# Side-chain swaps in a minibinder against a bacterial rRNA maturation factor

The starting design is an 83-residue helical minibinder, and its target is a bacterial rRNA maturation factor, or possibly one domain of it.

Target sequence: MIKVNVYKQSNYPIKATKIKAVVQLVLEKNGIMSDSTVEVALVGRKKIAELAMSYLGESEQVAGEHPVLAFPDSEIDQPFIYQPGHDLYLGEIIIGYPKAVETANTSGKLVEQVVLELAEHGALHLAGIHHD

Starting binder sequence: SLREIMQLAYNEGLTAKETYDLVIDALSGILTEESKKKIKKIFEDVVNDFKIEGDDEPPGDRKLGILPLRMLQYKITKVIENQ

The two are predicted to dock like this:
Amino acid sequence: MIKVNVYKQSNYPIKATKIKAVVQLVLEKNGIMSDSTVEVALVGRKKIAELAMSYLGESEQVAGEHPVLAFPDSEIDQPFIYQPGHDLYLGEIIIGYPKAVETANTSGKLVEQVVLELAEHGALHLAGIHHD
Amino acid sequence: SLREIMQLAYNEGLTAKETYDLVIDALSGILTEESKKKIKKIFEDVVNDFKIEGDDEPPGDRKLGILPLRMLQYKITKVIENQ
């Protein structure tokens, strides 16, 4: 079973159940068979910038423009370890909600559609690392 | 170490309040009062920024997932390094 924890930094009007379903489907279709946990966070510009600066070494000016970041557990410099017998931790998908709004406006899509597409892309990144 | 505390908090399902108390208790010998204030603010901010959808508990009673625990570890480490 793939457990998806969804965090929202604010009251973004995106249904967590849809994000969970998209991420689960992508991972299952791409060969994730073990009991696993993924964490997904919808965050503002400042928070995604902080994560980009801390994990990627980016400058503050560019770090907040990421629409999505995906951090596979295998690529994290100091991995957070869970006990043997617990679910496998696949990693994290961080979605920049304000950038998703901007993308939706410029592309003529609904914001929820963009968020779900970003969640799919993040899940594919995690599946690519853990598929092999 | 701080990583071991965060690991324990996840494995035992500690609340945010319990995790905070454990961090302060474990690190009291090396923390300045200024650093304790910064760490309290960090806990409040991270707990509020990373609320699990559907969790109706007051902030101090919430259990923390790996992502917020990782953010706590990162931010608190910076506080200690900058003392």

The binder's first helix lies against the target loop carrying I81 and Y82. The end of its third helix and the following loop run alongside target Y7, K8 and Q9. Its fourth helix stretches from strand residues E39 and E92 of the target to the target helix bearing K47, E50, L51 and S54.

All the structures here are computer models, and every effect on binding is predicted from them rather than measured. Each new design is made from, and compared with, the best so far, called the working design. Swaps always refer to binder residues.

## 1. Position 74

What does Y74S do in the fourth helix? It is predicted to be neutral. The tyrosine rests against target S54, whereas the small serine only grazes target Y55. Binder Q7 also loses its hold on target Y82, while binder R3 meets target I81. The ring appears dispensable, but the swap brings no gain and is not kept.

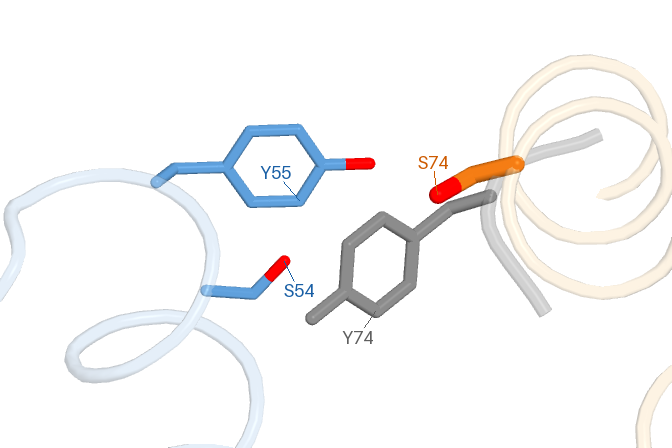
Y74S is shown beside target S54 and Y55, with the old side chain gray, the new one orange and target residues blue. Here and below, any dashes link polar atoms that lie close in one sampled model; only those that persist from model to model count as bonds in the text.

## 2. Positions 49 and 51

How do D49Q, in the third helix, and K51F, in the following loop, fare together? They are predicted to be severely damaging. Originally, D49 forms a salt bridge with target K47 and a hydrogen bond with target Q9, while K51 pairs backbone to backbone with target K8. The altered binder cannot be placed reliably, so neither swap can be singled out, and both are dropped.

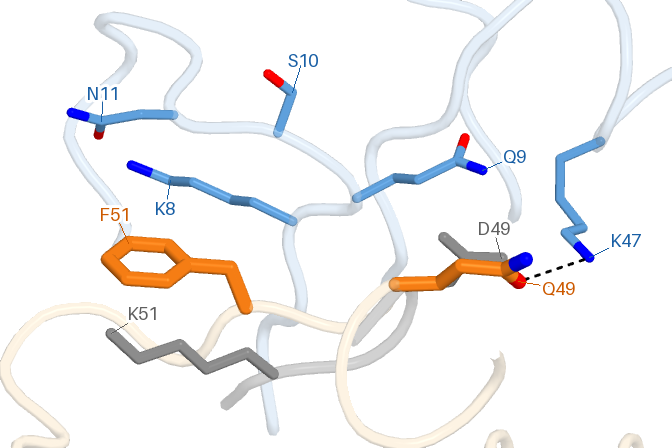
D49Q and K51F are shown with target K8, Q9, S10, N11 and K47.

## 3. Positions 69 and 70

What happens with L69I and R70M in the fourth helix? Predicted binding is far weaker, and the pair is discarded. L69 has no consistent partner, but R70 forms salt bridges with target D73 and E92 and leans on target I76. Uncharged methionine cannot make those bridges, a plausible cause, though the swaps come together and the new binding arrangement is uncertain.

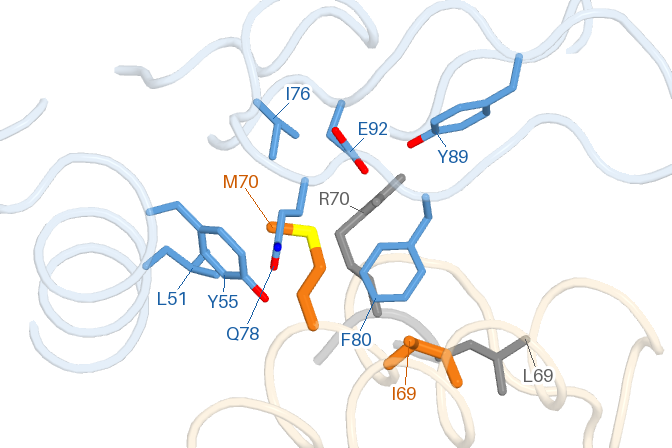
R70M and L69I are shown with target residues including Y55, I76, F80 and E92.

## 4. Positions 50 and 70

What about F50D in the loop, combined with R70K? The combination is predicted to be highly deleterious. Aspartate puts a charge where the F50 ring lies against target Y7 and A41. Lysine keeps the charge of R70 but lacks its broad, hydrogen-bonding guanidinium group. Either change could matter, and no dependable model of the complex emerges to separate them. The starting design stays.

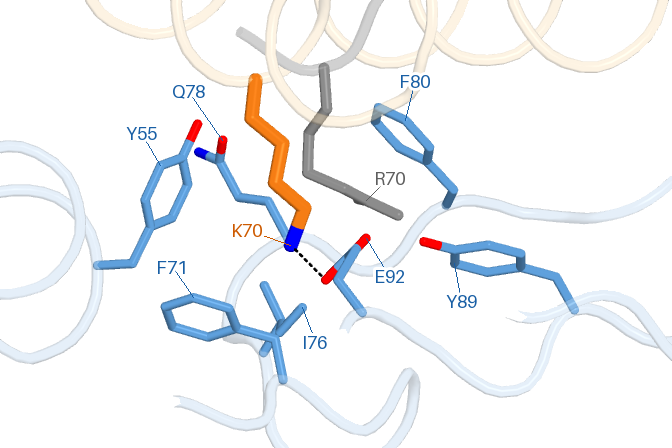
R70K is shown with target residues including Y55, I76, F80 and E92.

## 5. Position 71

What follows from M71D in the fourth helix? It is predicted to be advantageous. Methionine makes a nonpolar contact with target L51, while aspartate forms a salt bridge with target K47. Binder R70 also gains contact with target Y55. The new charge pair probably outweighs both the lost packing and the nearby negative charge of target E50. M71D enters the working design.

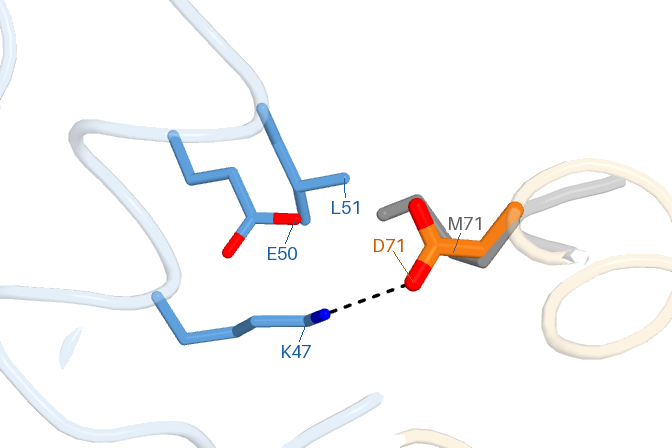
M71D is shown with target K47, E50 and L51.

## 6. Position 51

Does K51N matter in the loop? It is predicted to be tolerated, with no clear gain. Asparagine preserves the main-chain hydrogen bond with target K8 and adds a side-chain bond to that same backbone. The useful contact here seems to come from the main chain, which both residues supply. The working design keeps lysine.

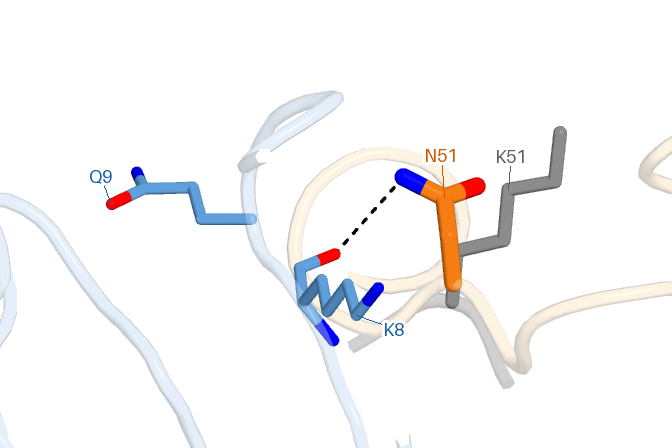
K51N is shown with target K8 and Q9.

## 7. Position 70

How does R70H fare on its own? It is predicted to be very harmful. In the working design, arginine lies against target Y55 and F80 and forms a salt bridge with target E92. Histidine still meets F80, but loses Y55 and offers E92 only a hydrogen bond. Being shorter and mostly uncharged, it probably cannot match arginine's combination of reach and charge. R70 stays.

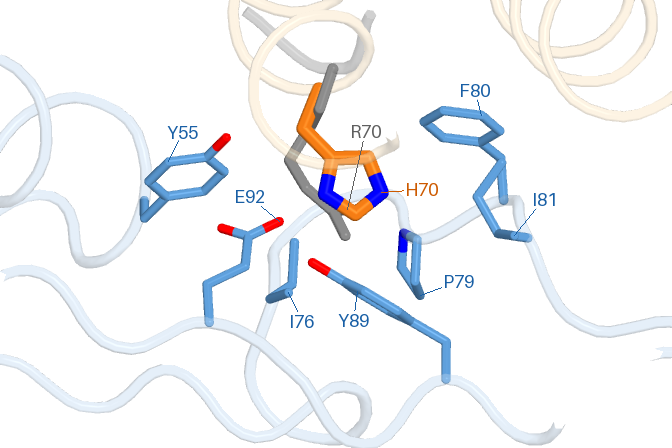
R70H is shown with target residues including Y55, F80 and E92.

## 8. Position 68

What does P68K do near the start of the fourth helix? Predicted binding becomes much weaker, and the swap is rejected. Proline sits against the ring of target Y7, while the lysine version has no trustworthy placement on the target. A compact, rigid residue may both fit that ring and shape the start of the helix, jobs ill suited to a long, flexible, charged one.

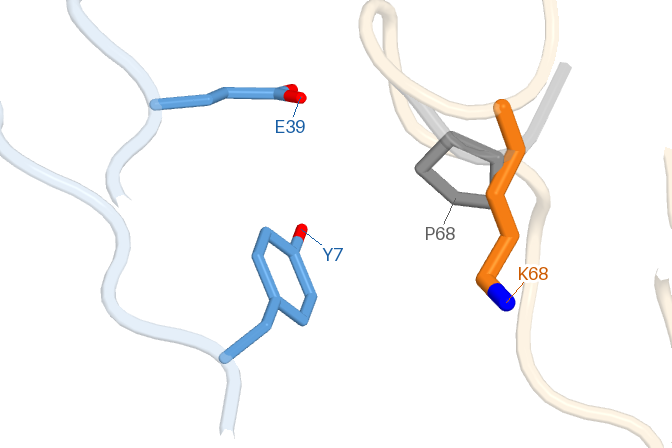
P68K is shown with target Y7 and E39.

## 9. Position 74

Does Y74F make a difference? It is predicted to be harmless, though no better, so tyrosine remains. Phenylalanine lacks the hydroxyl but lies against target S54 just as tyrosine does. Together with the serine result, this suggests that neither hydroxyl nor ring contributes much.

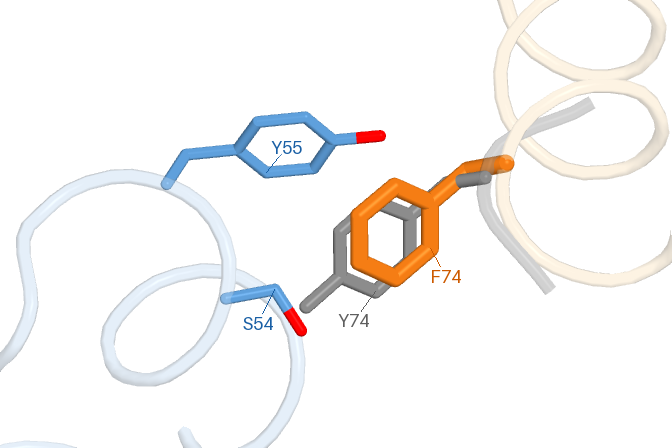
Y74F is shown with target S54 and Y55.

## 10. Position 66

What comes of I66Y at the start of the fourth helix? The swap is predicted to be neutral and is not adopted. Both residues contact target F80, I81 and Y89, and both hydrogen-bond to target E39 through their backbone. Elsewhere, binder L67 loses target I94 and binder R70 loses target Y55. The patch seems to accept a larger side chain without rewarding it.

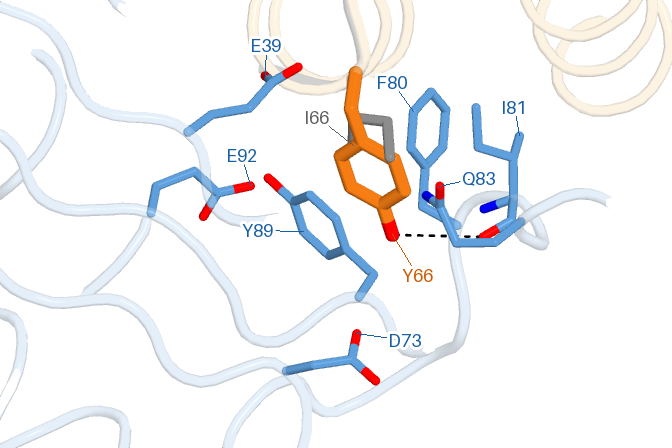
I66Y is shown with target residues including E39, F80, I81 and Y89.

## 11. Positions 3 and 52

How do R3K in the first helix and I52L in the loop perform together? Predicted binding is stronger. Arginine hydrogen-bonds to the backbone of target F80, whereas lysine only brushes target Q78 and P79. Leucine keeps isoleucine's contact with target Y7 and also reaches target N5. Next door, binder E53 gains contact with target V6 and loses a hydrogen bond to the backbone of target A16.

A closer fit along the target strand could explain the gain, but neither swap is tested alone. Both are carried forward.

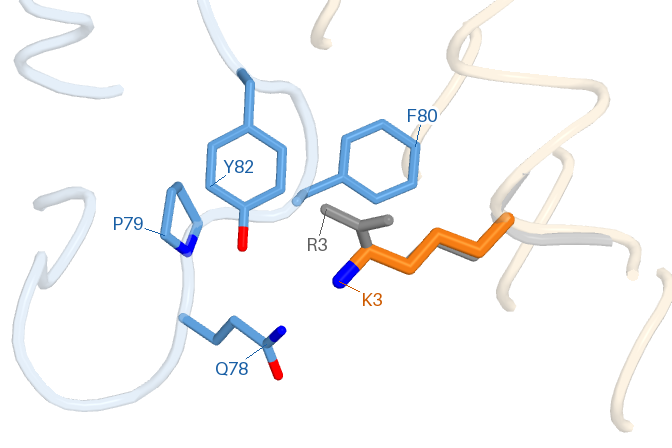
R3K is shown with target Q78, P79, F80 and Y82.

## 12. Position 6

What does M6F do in the first helix? It is predicted to be beneficial. Both side chains meet target F80, but a rigid aromatic ring may fit against it better than flexible methionine. Binder K3 now reaches F80 too, and binder Y10 gains target P84, suggesting that the helix sits more snugly along this loop. M6F joins the working design.

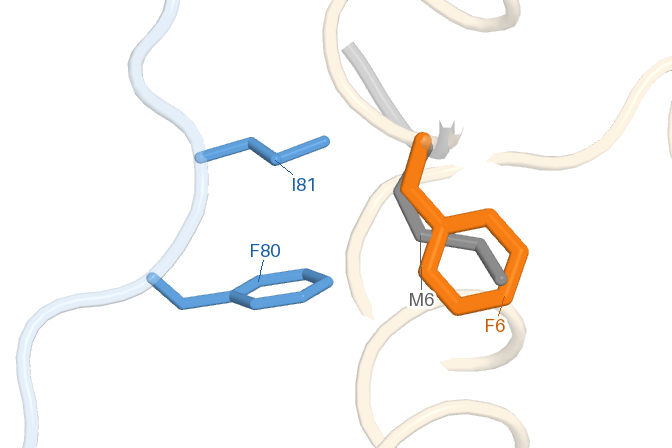
M6F is shown with target F80 and I81.

## 13. Positions 69 and 73

What is the effect of L69Q with Q73N in the fourth helix? The pair is predicted to be deleterious. Both original residues lie against target F80. The polar glutamine at 69 scarcely reaches it, and the shorter asparagine at 73 has no lasting contact. Binder Q7 and Y10 also lose hydrogen bonds to the same target loop. Uncovering F80 is a likely cost, although the swaps' shares are unknown, and neither is kept.

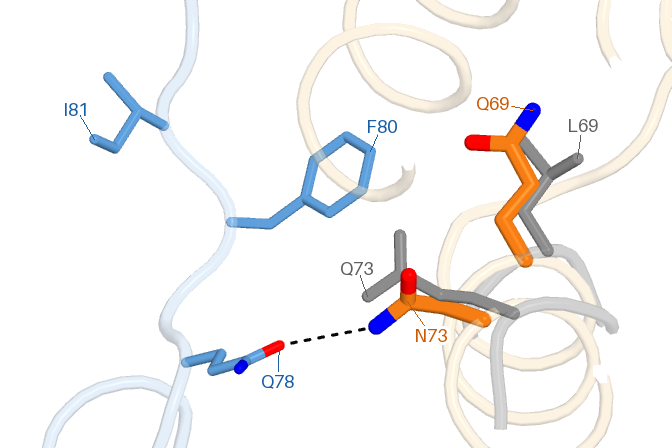
L69Q and Q73N are shown with target Q78, F80 and I81.

## 14. Position 49

What happens with D49L alone? It is predicted to be strongly damaging. Leucine still touches target Q9 and K47, but it can make neither aspartate's hydrogen bond to the former nor its salt bridge to the latter. Filling the space is evidently not enough, and the site seems to call for a negative charge. D49 is retained.

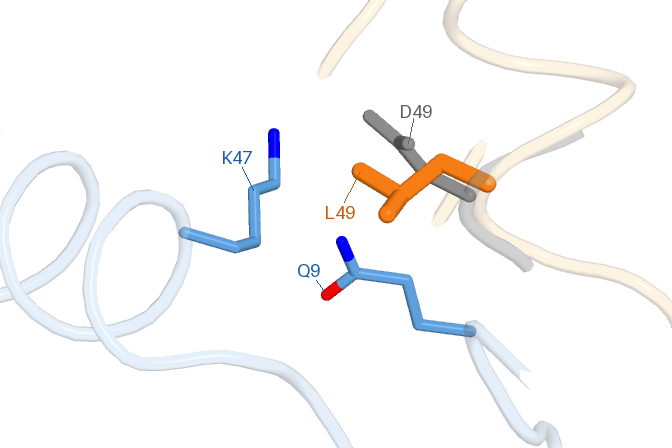
D49L is shown with target Q9 and K47.

## 15. Positions 7 and 51

How does Q7N in the first helix fare alongside K51R? Predicted binding is weaker, so both are set aside. Glutamine contacts target I81 and Y82 and hydrogen-bonds to the Y82 backbone. The shorter asparagine meets target F80 and I81 but loses Y82, and binder Y10 loses its hydrogen bond to target Q83. Arginine at 51 preserves the backbone pairing with target K8. That makes Q7N the likelier cause, although it is not isolated.

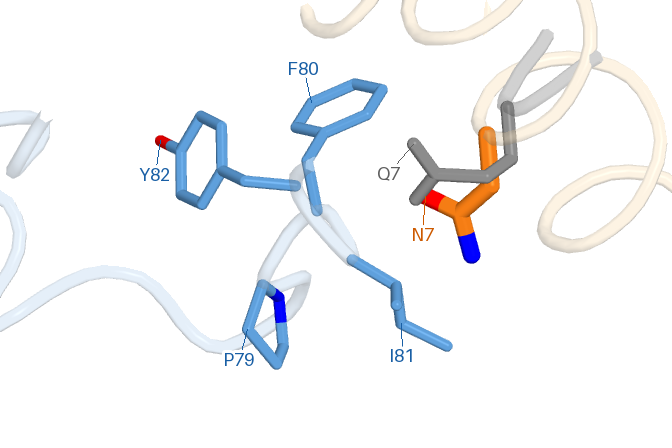
Q7N is shown with target P79, F80, I81 and Y82.

## 16. Position 73

Does Q73K change anything? It is predicted to be tolerated, leaving the working design as it is. Lysine lies against target F80 as glutamine does, and binder K3 picks up a hydrogen bond to the backbone of target P79. Enough length to reach the ring may matter more here than the group at the tip.

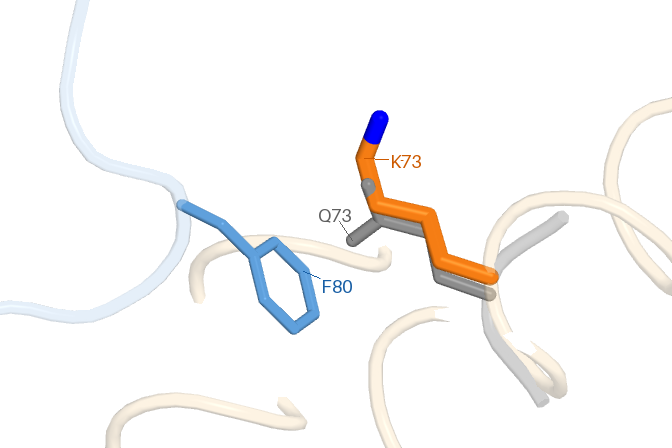
Q73K is shown with target F80.

## 17. Positions 2 and 10

What do L2I and Y10E do in the first helix? Together they are predicted to be harmful, and they go no further. Neither residue at position 2 keeps contact with the target. Y10, however, covers target I81, Q83 and P84 and hydrogen-bonds to Q83, and glutamate trades all this for a hydrogen bond to target H86. Losing the ring's broad surface is the probable cause, though an effect of L2I cannot be excluded.

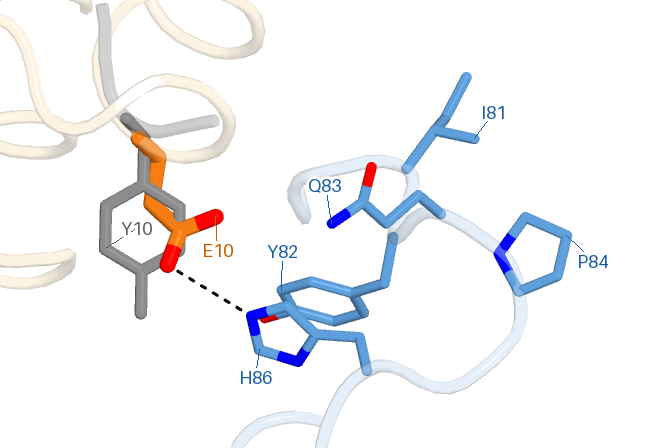
Y10E is shown with target I81, Y82, Q83, P84 and H86.

## 18. Positions 49 and 66

What results from D49Q paired with I66L? Predicted binding is far weaker, and neither swap is kept. Glutamine replaces the salt bridge to target K47 with a hydrogen bond, and still touches target Q9 without bonding to it. Leucine keeps isoleucine's partners, target E39, F80, I81 and Y89, although binder F6, G65 and L67 lose contacts. The pairing prevents firm blame, but every design that removes the charge at 49 does much worse.

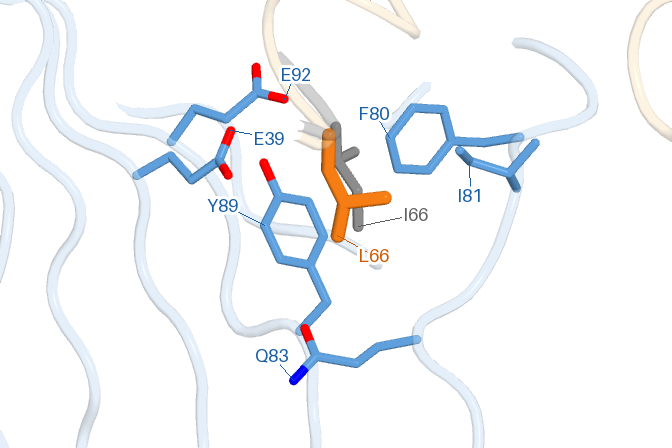
I66L is shown with target residues including E39, F80, I81 and Y89.

## What this target wants from a binder

The best design overall is design 12, which carries R3K, M6F, I52L and M71D. Its interface is modelled with confidence, and its predicted binding is far stronger than that of the starting design.

Final binder sequence: SLKEIFQLAYNEGLTAKETYDLVIDALSGILTEESKKKIKKIFEDVVNDFKLEGDDEPPGDRKLGILPLRDLQYKITKVIENQ

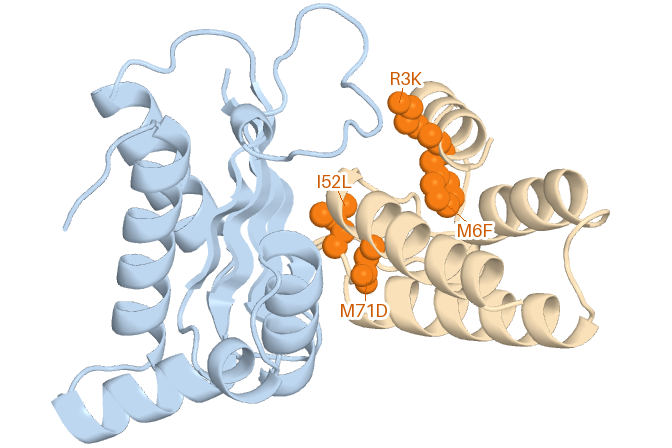
The whole final complex is shown with the target pale blue, the binder pale orange and the side chains that differ from the start as orange spheres.

The predictions favor matched charges at the main polar sites: aspartates at binder positions 49 and 71 facing target K47, and arginine at binder position 70 reaching target D73 and E92. They also favor close coverage of the target loop from F80 to P84, with a ring at binder position 6. Evidence from paired swaps supports a ring at 10, glutamine at 7, and side chains at 69 and 73 that reach target F80.

Around target Y7, the models favor proline at binder position 68 and, less certainly, nonpolar F50 and L52. There is more freedom at binder position 74, and some at 51, 66 and 73, where single swaps make little predicted difference.

The changes to avoid, according to these predictions, are removing the charge at binder position 49, replacing R70, putting a long charged residue at 68, and pulling side chains away from the target's F80 loop.